Biochemist: The starting design is a 90-residue minibinder against a DUF6593 domain-containing protein from Boletales, possibly just one domain of it.

Target: MNFLLAVDSPFNTTLLSPEGRMVYRIETATTSYSVSGALTTTVSKVSPDGQTQVELGRIAWQSGRPGTVIVHGHELFIARSKLWGSSRTFTALNGQAYKWSFENGSSLMASNDSKQAPAATYTPSSRSNPGLIHLTPHGLTITGDVLVTFVCVEGERRNSQRRSTV

Starting binder: MARRPVSFKERILSASSGSPLVRAVREAVKRVVASVLSSGSMSDAAKEDFVEDNAGAIRVLARTDPAFLRSLRESRFMQNRLDDFLRRGR

Structure prediction before any mutation:
């Protein structure tokens, strides 16, 4: 299943089906009670009529990094797979371990640790192509985990690029 | 001055309103921009980063959608920045 990103951003965008229906929303705001201006990103599924949405998960950002991460009402922990790498690992609600890793051209791939077929890929927008998230049939069984962890990994990467002088 | 090449997204947004997909992309982009600019919780620096990251798309929509341009003029963040922003994209 291919989802187009209306805006190529993990913080504020809509994911469109190949037919153009709004399926998921990613939205970032401060919390209602925050006096510190802390940011929260929510990932929601949009109803078929587009009038309601159901939250799949949320990320509370801390200094540009994921703090508390919730998927389907349960806390999810995302960790570095290696001390010196940019890869990130998580355990999905199905109890299986997954890893986001970087591919060519700033693309990301989520795959199961047991060397199974990829669960998802993210391809950033280019002059020739829109931003795209592809979920395999396996990835579709864990869509909430995939989308929320995508926001964590890509969001942290973009936050580091804005603050970096490298 | 040399113009930068038009991105794929800018080409889609500037297309005539024939395709349902093109209309859906336009509406989704306008919704996202409105949400960011109306946010009372995002800093001006964060809004500026968002606008610059999406400048081509926002300029295309401003040129082709009078209601969207009006919403930018009414935006607290954009109202004093809009003329310079549009001029920089010519």
């Amino acid at each position: 299943m291919n989802f187009l990103l209306a805006v190529d951003s993990p913080f504020n965008t809509t994911l469109l089906s190949p037919e153009g229906r709004m399926v998921y929303r990613i939205e970032t705001a401060t919390t209602s009670y925050s006096v510190s201006g802390a940011l929260t990103t929510t990932v929601s599924k949009v109803s078929p009529d587009g009038q309601t949405q159901v939250e799949l998960g949320r990320i509370a950002w801390q200094s540009g990094r994921p703090g508390t991460v919730i998927v389907h009402g349960h806390e999810l922990f995302i960790a570095r797979s290696k001390l010196w790498g940019s890869s990130r690992t998580f355990t999905a609600l199905n109890g299986q371990a997954y890893k986001w890793s970087f591919e060519n051209g700033s693309s990301l791939m989520a795959s199961n640790d047991s060397k199974q077929a990829p669960a998802a890929t993210y391809t950033p927008s280019s002059r020739s192509n829109p931003g795209l998230i592809h979920l395999t049939p396996h990835g579709l069984t864990i869509t909430g985990d995939v989308l929320v962890t995508f926001v964590c990994v890509e969001g942290e990467r973009r936050n580091s690029q804005r603050r970096s002088t490298v | 001055m040399a113009r930068r090449p038009v991105s794929f997204k800018e080409r889609i947004l500037s297309a005539s309103s024939g395709s349902p997909l093109v209309r859906a992309v336009r509406e989704a982009v306008k919704r996202v921009v409105a949400s960011v600019l109306s946010s009372g919780s995002m800093s001006d620096a964060a809004k500026e980063d968002f606008v610059e990251d999406n400048a081509g798309a926002i300029r295309v929509l401003a040129r082709t959608d009078p209601a969207f341009l009006r919403s930018l003029r009414e935006s607290r963040f954009m109202q004093n920045r809009l003329d310079d922003f549009l001029r920089r994209g010519r």

How does it sit?

Structural biologist: The binder's second helix lies across target Ala6, Val7, Asn12, Thr14 and Leu16. Its first helix meets the target loop from Arg127 to Pro130, and its third offers Asp49 and Asp53 to target Arg162. All structures and binding outcomes here are computed, and none has been measured.

Biochemist: What does the binder replacement Glu27Arg do?

Structural biologist: Glu27, in the second helix, grazes target Met22. Predicted binding is unchanged. Arginine makes the same marginal contact, so the starting design stays as the reference, our running best.

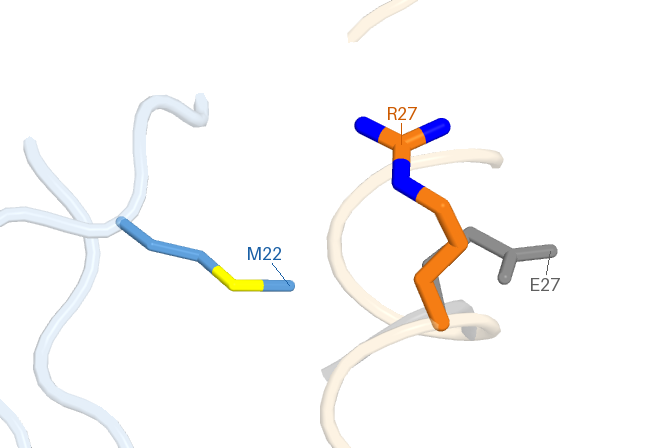
Glu27Arg beside target Met22, with the old side chain gray, the new one orange and target residues blue. These views use one predicted model apiece and draw its polar contacts as dashes; only those that persist from model to model count as bonds in the text.

Biochemist: And Lys9Thr, in the first helix?

Structural biologist: Lys9 hydrogen-bonds to the backbone of target Ala6. The variant ranks about the same. Threonine keeps that bond, suggesting that lysine's length and charge are dispensable.

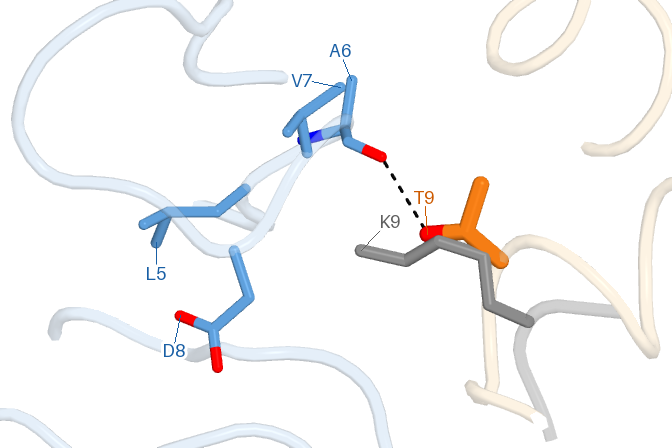
Lys9Thr with target Leu5 through Asp8.

Biochemist: What about Phe8Trp with Ala28Asp?

Structural biologist: Phe8 rests against target Ser128, Asn129 and Pro130, and Ala28 against target Thr14. Computed binding goes down, and the binder cannot be placed reliably. Burying aspartate against a strand could be costly, but this trial cannot separate the replacements.

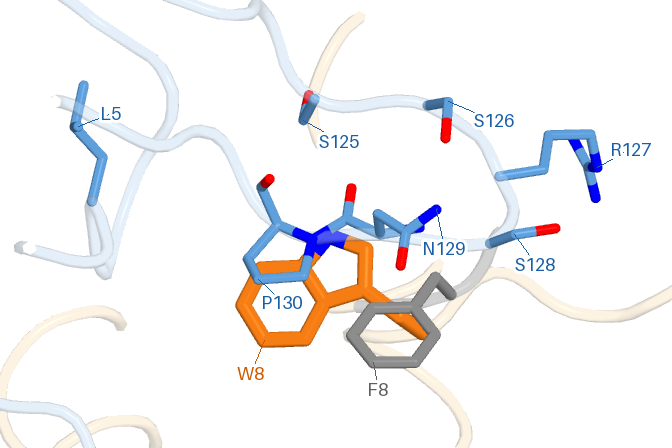
Phe8Trp with target Leu5 and Ser125 through Pro130.

Biochemist: How does Ala24Glu fare?

Structural biologist: Ala24, in the second helix, nestles against target Gly20. The variant ranks worse. Its placement is uncertain, though a long acidic side chain may not fit so near the target's backbone.

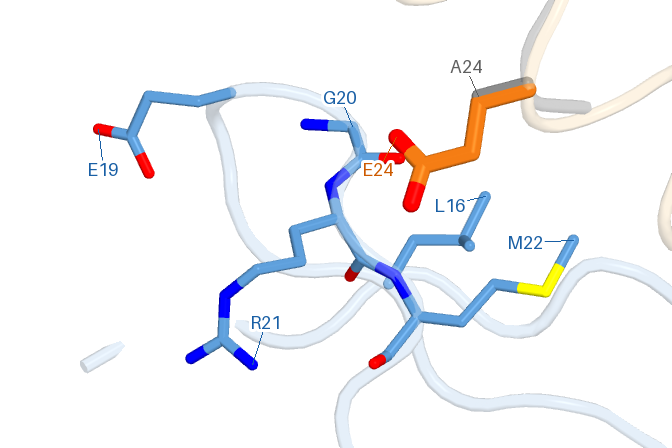
Ala24Glu, laid onto the earlier design's pose, near target Leu16, Glu19 and Gly20.

Biochemist: Suppose Glu27Asp comes with Val36Glu?

Structural biologist: Glu27 skims target Met22, while Val36, further along the helix, leans on target Asn12. The pair is predicted to diminish binding sharply, leaving no trustworthy arrangement. I suspect the charge replacing a packed valine, although neither replacement is isolated.

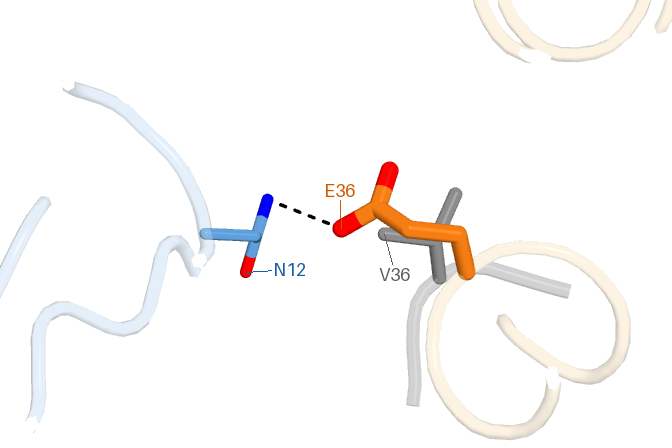
Val36Glu beside target Asn12.

Biochemist: And Leu21Arg?

Structural biologist: Leu21, early in the second helix, lightly touches target Leu4, Pro18 and Gly20. Predicted binding is reduced. The complex is too uncertain to read, but arginine plausibly suits that nonpolar patch poorly.

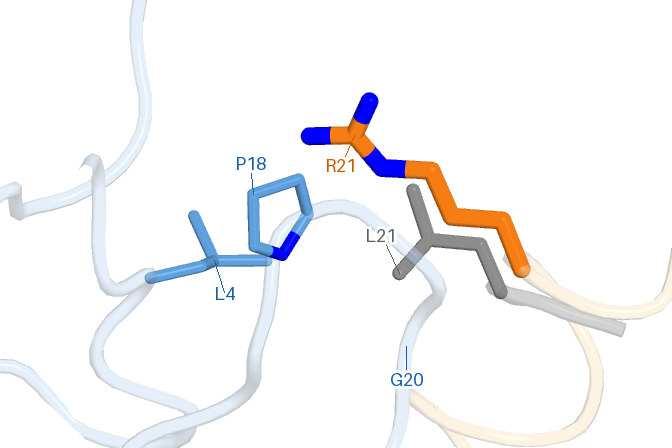
Leu21Arg with target Leu4, Pro18 and Gly20.

Biochemist: What happens with Val32Arg?

Structural biologist: Val32 sits mid-interface against target Val7, Asn12 and Thr13. The variant ranks far worse, with no dependable docking. A site that accommodates valine probably struggles with arginine's bulk and charge.

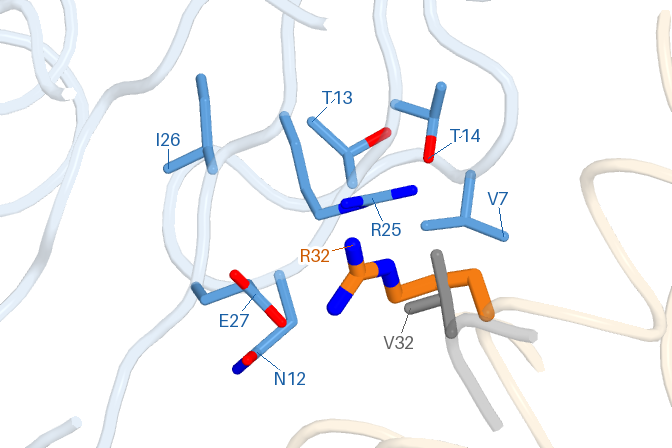
Val32Arg with target Val7, Asn12, Thr13, Arg25 and Glu27.

Biochemist: What of Met42Leu?

Structural biologist: Met42, in the loop after the second helix, has no consistent target contact. Computed binding goes up, and this becomes the reference. Leucine brushes target Thr28 and Leu39; its less flexible side chain may settle there more readily.

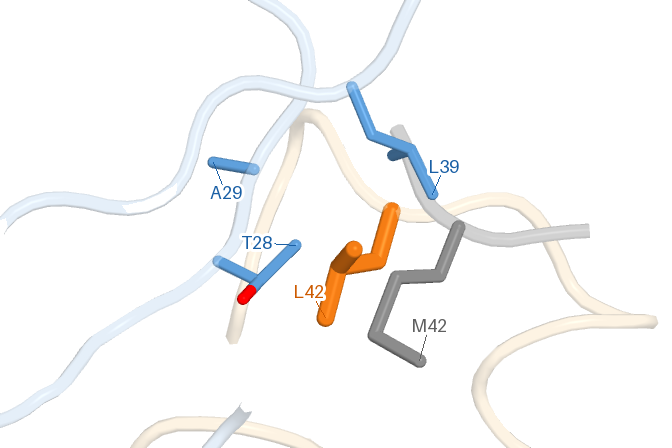
Met42Leu with target Thr28, Ala29 and Leu39.

Biochemist: And Glu27Arg on this background?

Structural biologist: Glu27 still only grazes target Met22. The replacement is predicted to boost binding and is carried forward. Arginine's contact is just as faint, so the contacts don't explain why the outcome differs from before.

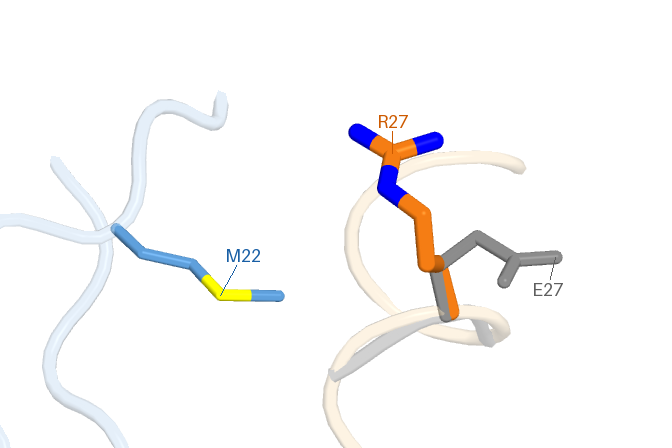
Glu27Arg next to target Met22.

Biochemist: What about Ala46Phe with Ser75Asn?

Structural biologist: Neither Ala46, in the third helix, nor Ser75, in a loop, holds a target contact. The pair ranks better, and both join the reference. Phe46 reaches target Phe11 and Val166, while Asn75 stays off the interface. Binder Glu48 gains a salt bridge to target Arg163, though a few first-helix contacts go. Added nonpolar packing is a plausible reason, but its share isn't isolated.

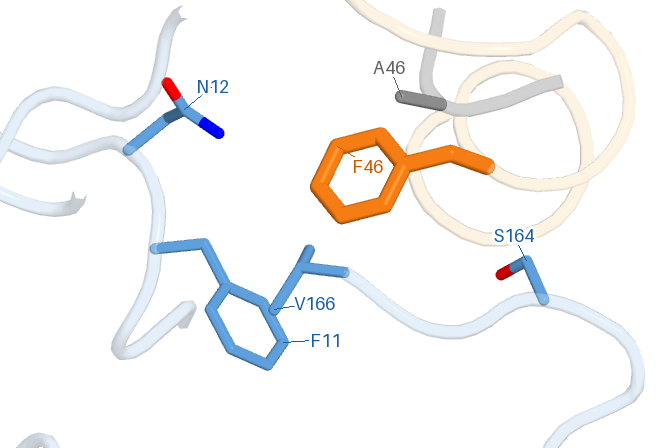
Ala46Phe with target Phe11, Asn12, Ser164 and Val166.

Biochemist: And Phe50Met, in the same helix?

Structural biologist: Phe50 lies against target Val7. Predicted binding holds level, so phenylalanine stays. Methionine drops that contact and the Glu48 bridge disappears, while binder Leu42 settles onto target Thr28. The lost contacts may be minor, or offset.

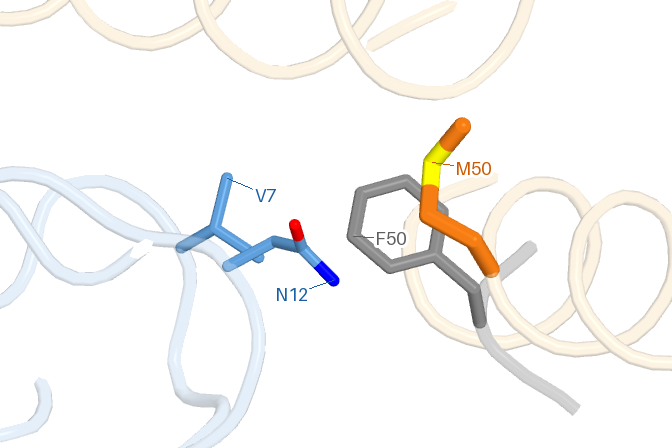
Phe50Met with target Val7 and Asn12.

Biochemist: What does Arg31Glu do?

Structural biologist: Arg31, in the second helix, sits close to another positive charge, target Arg25. Predicted binding is improved, and Glu31 is kept. It only skims target Met22 and Arg25, and the Glu48 bridge is lost, so relief of repulsion is a likelier reason than a new bond.

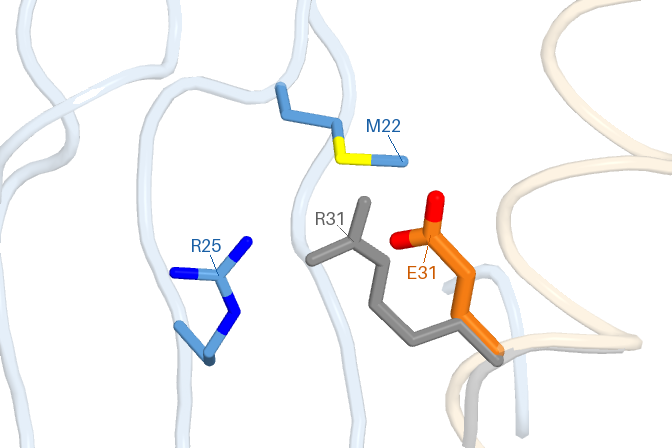
Arg31Glu with target Met22 and Arg25.

Biochemist: How do Phe8Trp, Val25Leu and Val32Thr fare together?

Structural biologist: Phe8 lies along target Ser128 to Pro130, with a backbone bond to target Ser126. Val25 now contacts target Leu4, and Val32 target Val7, Asn12 and Thr13. Computed binding stays about level, and the reference stands. Trp8 adds hydrogen bonds along the loop, Leu25 shifts to target Ala6, and Thr32 loses target Thr13. Binder Lys9 also loses its hydrogen bond, so gains and losses may cancel.

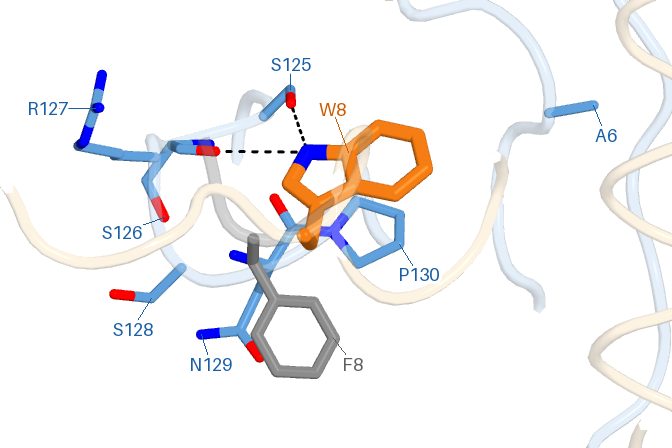
Phe8Trp with target Ala6 and Ser125 through Pro130.

Biochemist: And Ser7Thr, Phe8Trp and Lys9Thr?

Structural biologist: Ser7 brushes target Ser126 and Arg127, Phe8 lies along that same loop, and Lys9 bonds to the backbone of target Leu5 and Ala6. The combination ranks better, and all three are carried forward. Thr7 remains peripheral, Thr9 keeps the bond to target Ala6, and Trp8 holds the loop while reaching target Leu4, as binder Leu21 now does too. The larger ring may tie these patches together, though credit belongs to the set.

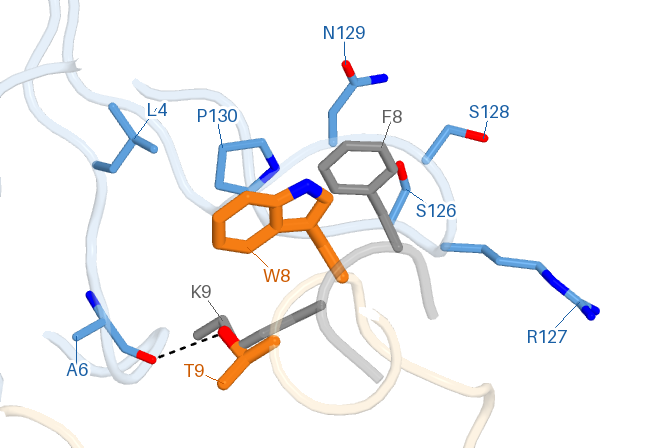
Phe8Trp and Lys9Thr with target Leu4, Ala6 and Ser126 through Pro130.

Biochemist: What about Phe46Tyr?

Structural biologist: Phe46 rests on target Phe11. Predicted binding is unchanged, so phenylalanine stays. Tyrosine hydrogen-bonds to target Asn12 and moves against target Thr28 and Leu39, while binder Leu42 loses target Leu39. It looks like an even exchange.

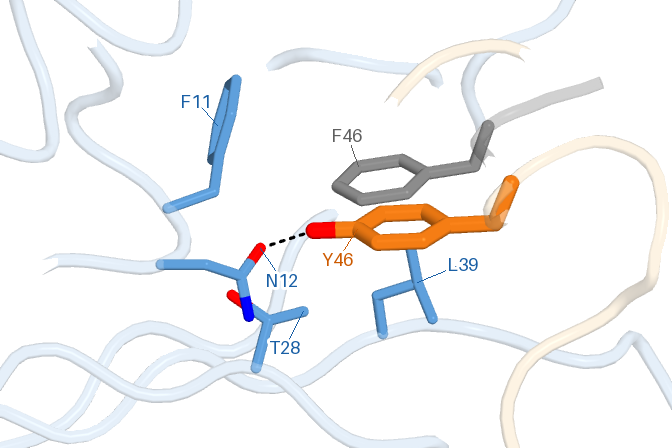
Phe46Tyr with target Phe11, Asn12, Thr28 and Leu39.

Biochemist: And Thr7Ser, Leu21His and Phe46Leu together?

Structural biologist: Thr7 skims target Ser125 to Arg127, Leu21 contacts target Leu4, and Phe46 meets target Phe11. The variant ranks about the same and isn't adopted. Ser7 stays peripheral, His21 only grazes target Leu4, and Leu46 turns to target Ser164 through Val166. Position 46 seems to offer large side chains several resting places.

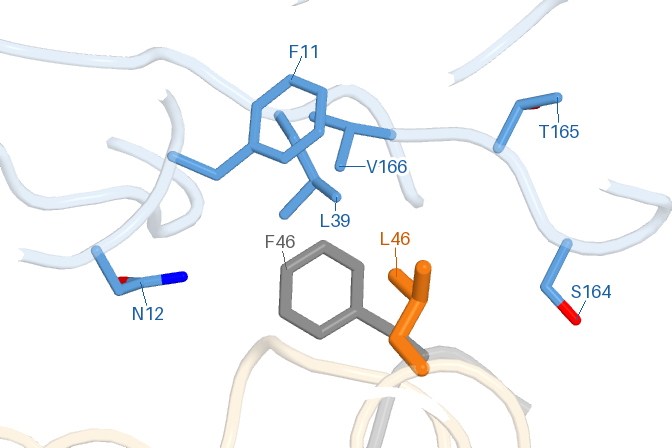
Phe46Leu with target Phe11, Leu39 and Ser164 through Val166.

Biochemist: What does Val36His do?

Structural biologist: Val36 leans on target Asn12. Computed binding goes down steeply. Histidine keeps that contact and even adds a hydrogen bond, but binder Leu42 leaves target Leu39 and binder Arg11 nears the like-charged target Arg127. Together with the Val36Glu variant, this suggests that larger polar side chains disturb the fit here.

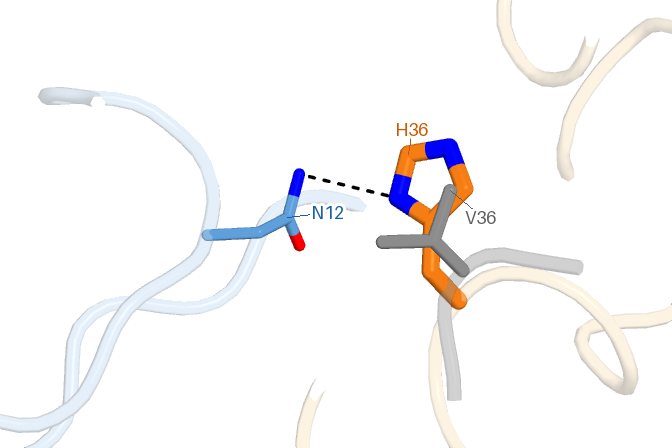
Val36His beside target Asn12.

Biochemist: And Arg11Ser with Val32Arg?

Structural biologist: Arg11 bonds to the backbone of target Arg127, and Val32 sits against target Val7, Asn12 and Thr13. The pair is predicted to diminish binding. Ser11 retains the bond. Arg32 keeps valine's neighbors and forms a salt bridge with target Glu27, but approaches target Arg25. Repulsion or crowding may outweigh the bridge, consistent with Val32Arg alone ranking far worse.

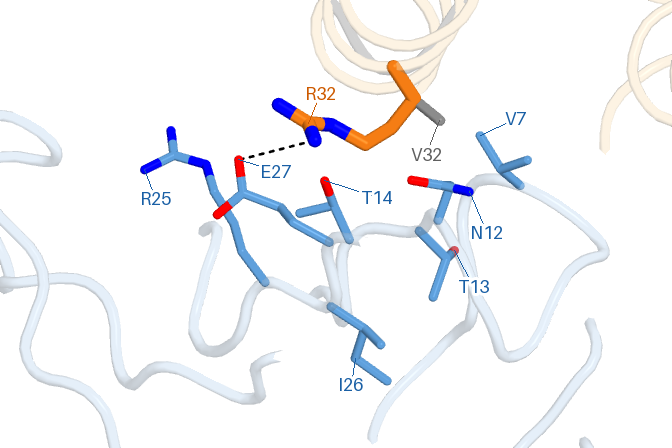
Val32Arg with target Val7, Asn12, Thr13, Arg25 and Glu27.

Biochemist: Which design comes out best overall?

Structural biologist: The one carrying Ser7Thr, Phe8Trp, Lys9Thr, Glu27Arg, Arg31Glu, Met42Leu, Ala46Phe and Ser75Asn. It ranks far better than the start, with a confidently predicted interface.

Final binder: MARRPVTWTERILSASSGSPLVRAVRRAVKEVVASVLSSGSLSDAFKEDFVEDNAGAIRVLARTDPAFLRSLRENRFMQNRLDDFLRRGR

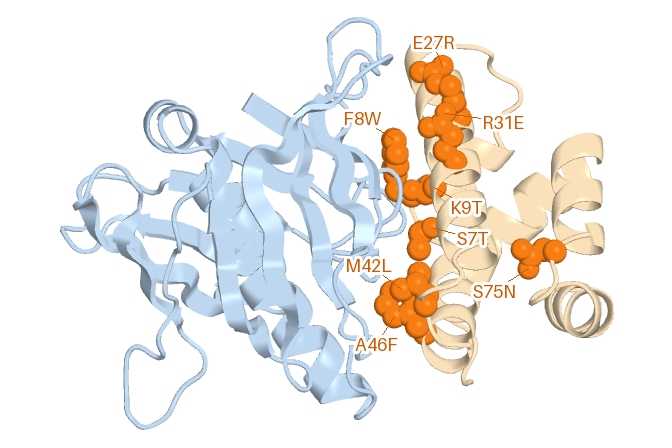
The final complex, with the target pale blue, the binder pale orange and side chains that differ from the start as orange spheres.

Biochemist: So what does this target want from a binder?

Structural biologist: The predictions favor a second helix with a compact, nonpolar face: Ala24 against target Gly20, Ala28 against target Thr14, Val25 and Val29 over target Leu16 and Ala6, and Val32 and Val36 around target Asn12.

At one end, they favor an aromatic at binder position 8 along target Ser128 to Pro130, with Leu21 near target Leu4 and hydrogen bonds from positions 9 and 11 to the target's backbone. At the other, they favor Leu42 by target Thr28 and Leu39, and a large side chain at 46, where phenylalanine meets target Phe11. Binder Asp49 and Asp53 pair with target Arg162, although no trial tests them. At the edge, glutamate is preferred to arginine at 31, while arginine at 27 helps on only one of the two backgrounds tried.

They disfavor positive charge near target Arg25, charged side chains at binder positions 21, 24 and 32, probably also at 28, and larger polar ones at 36, even when these bring a new hydrogen bond.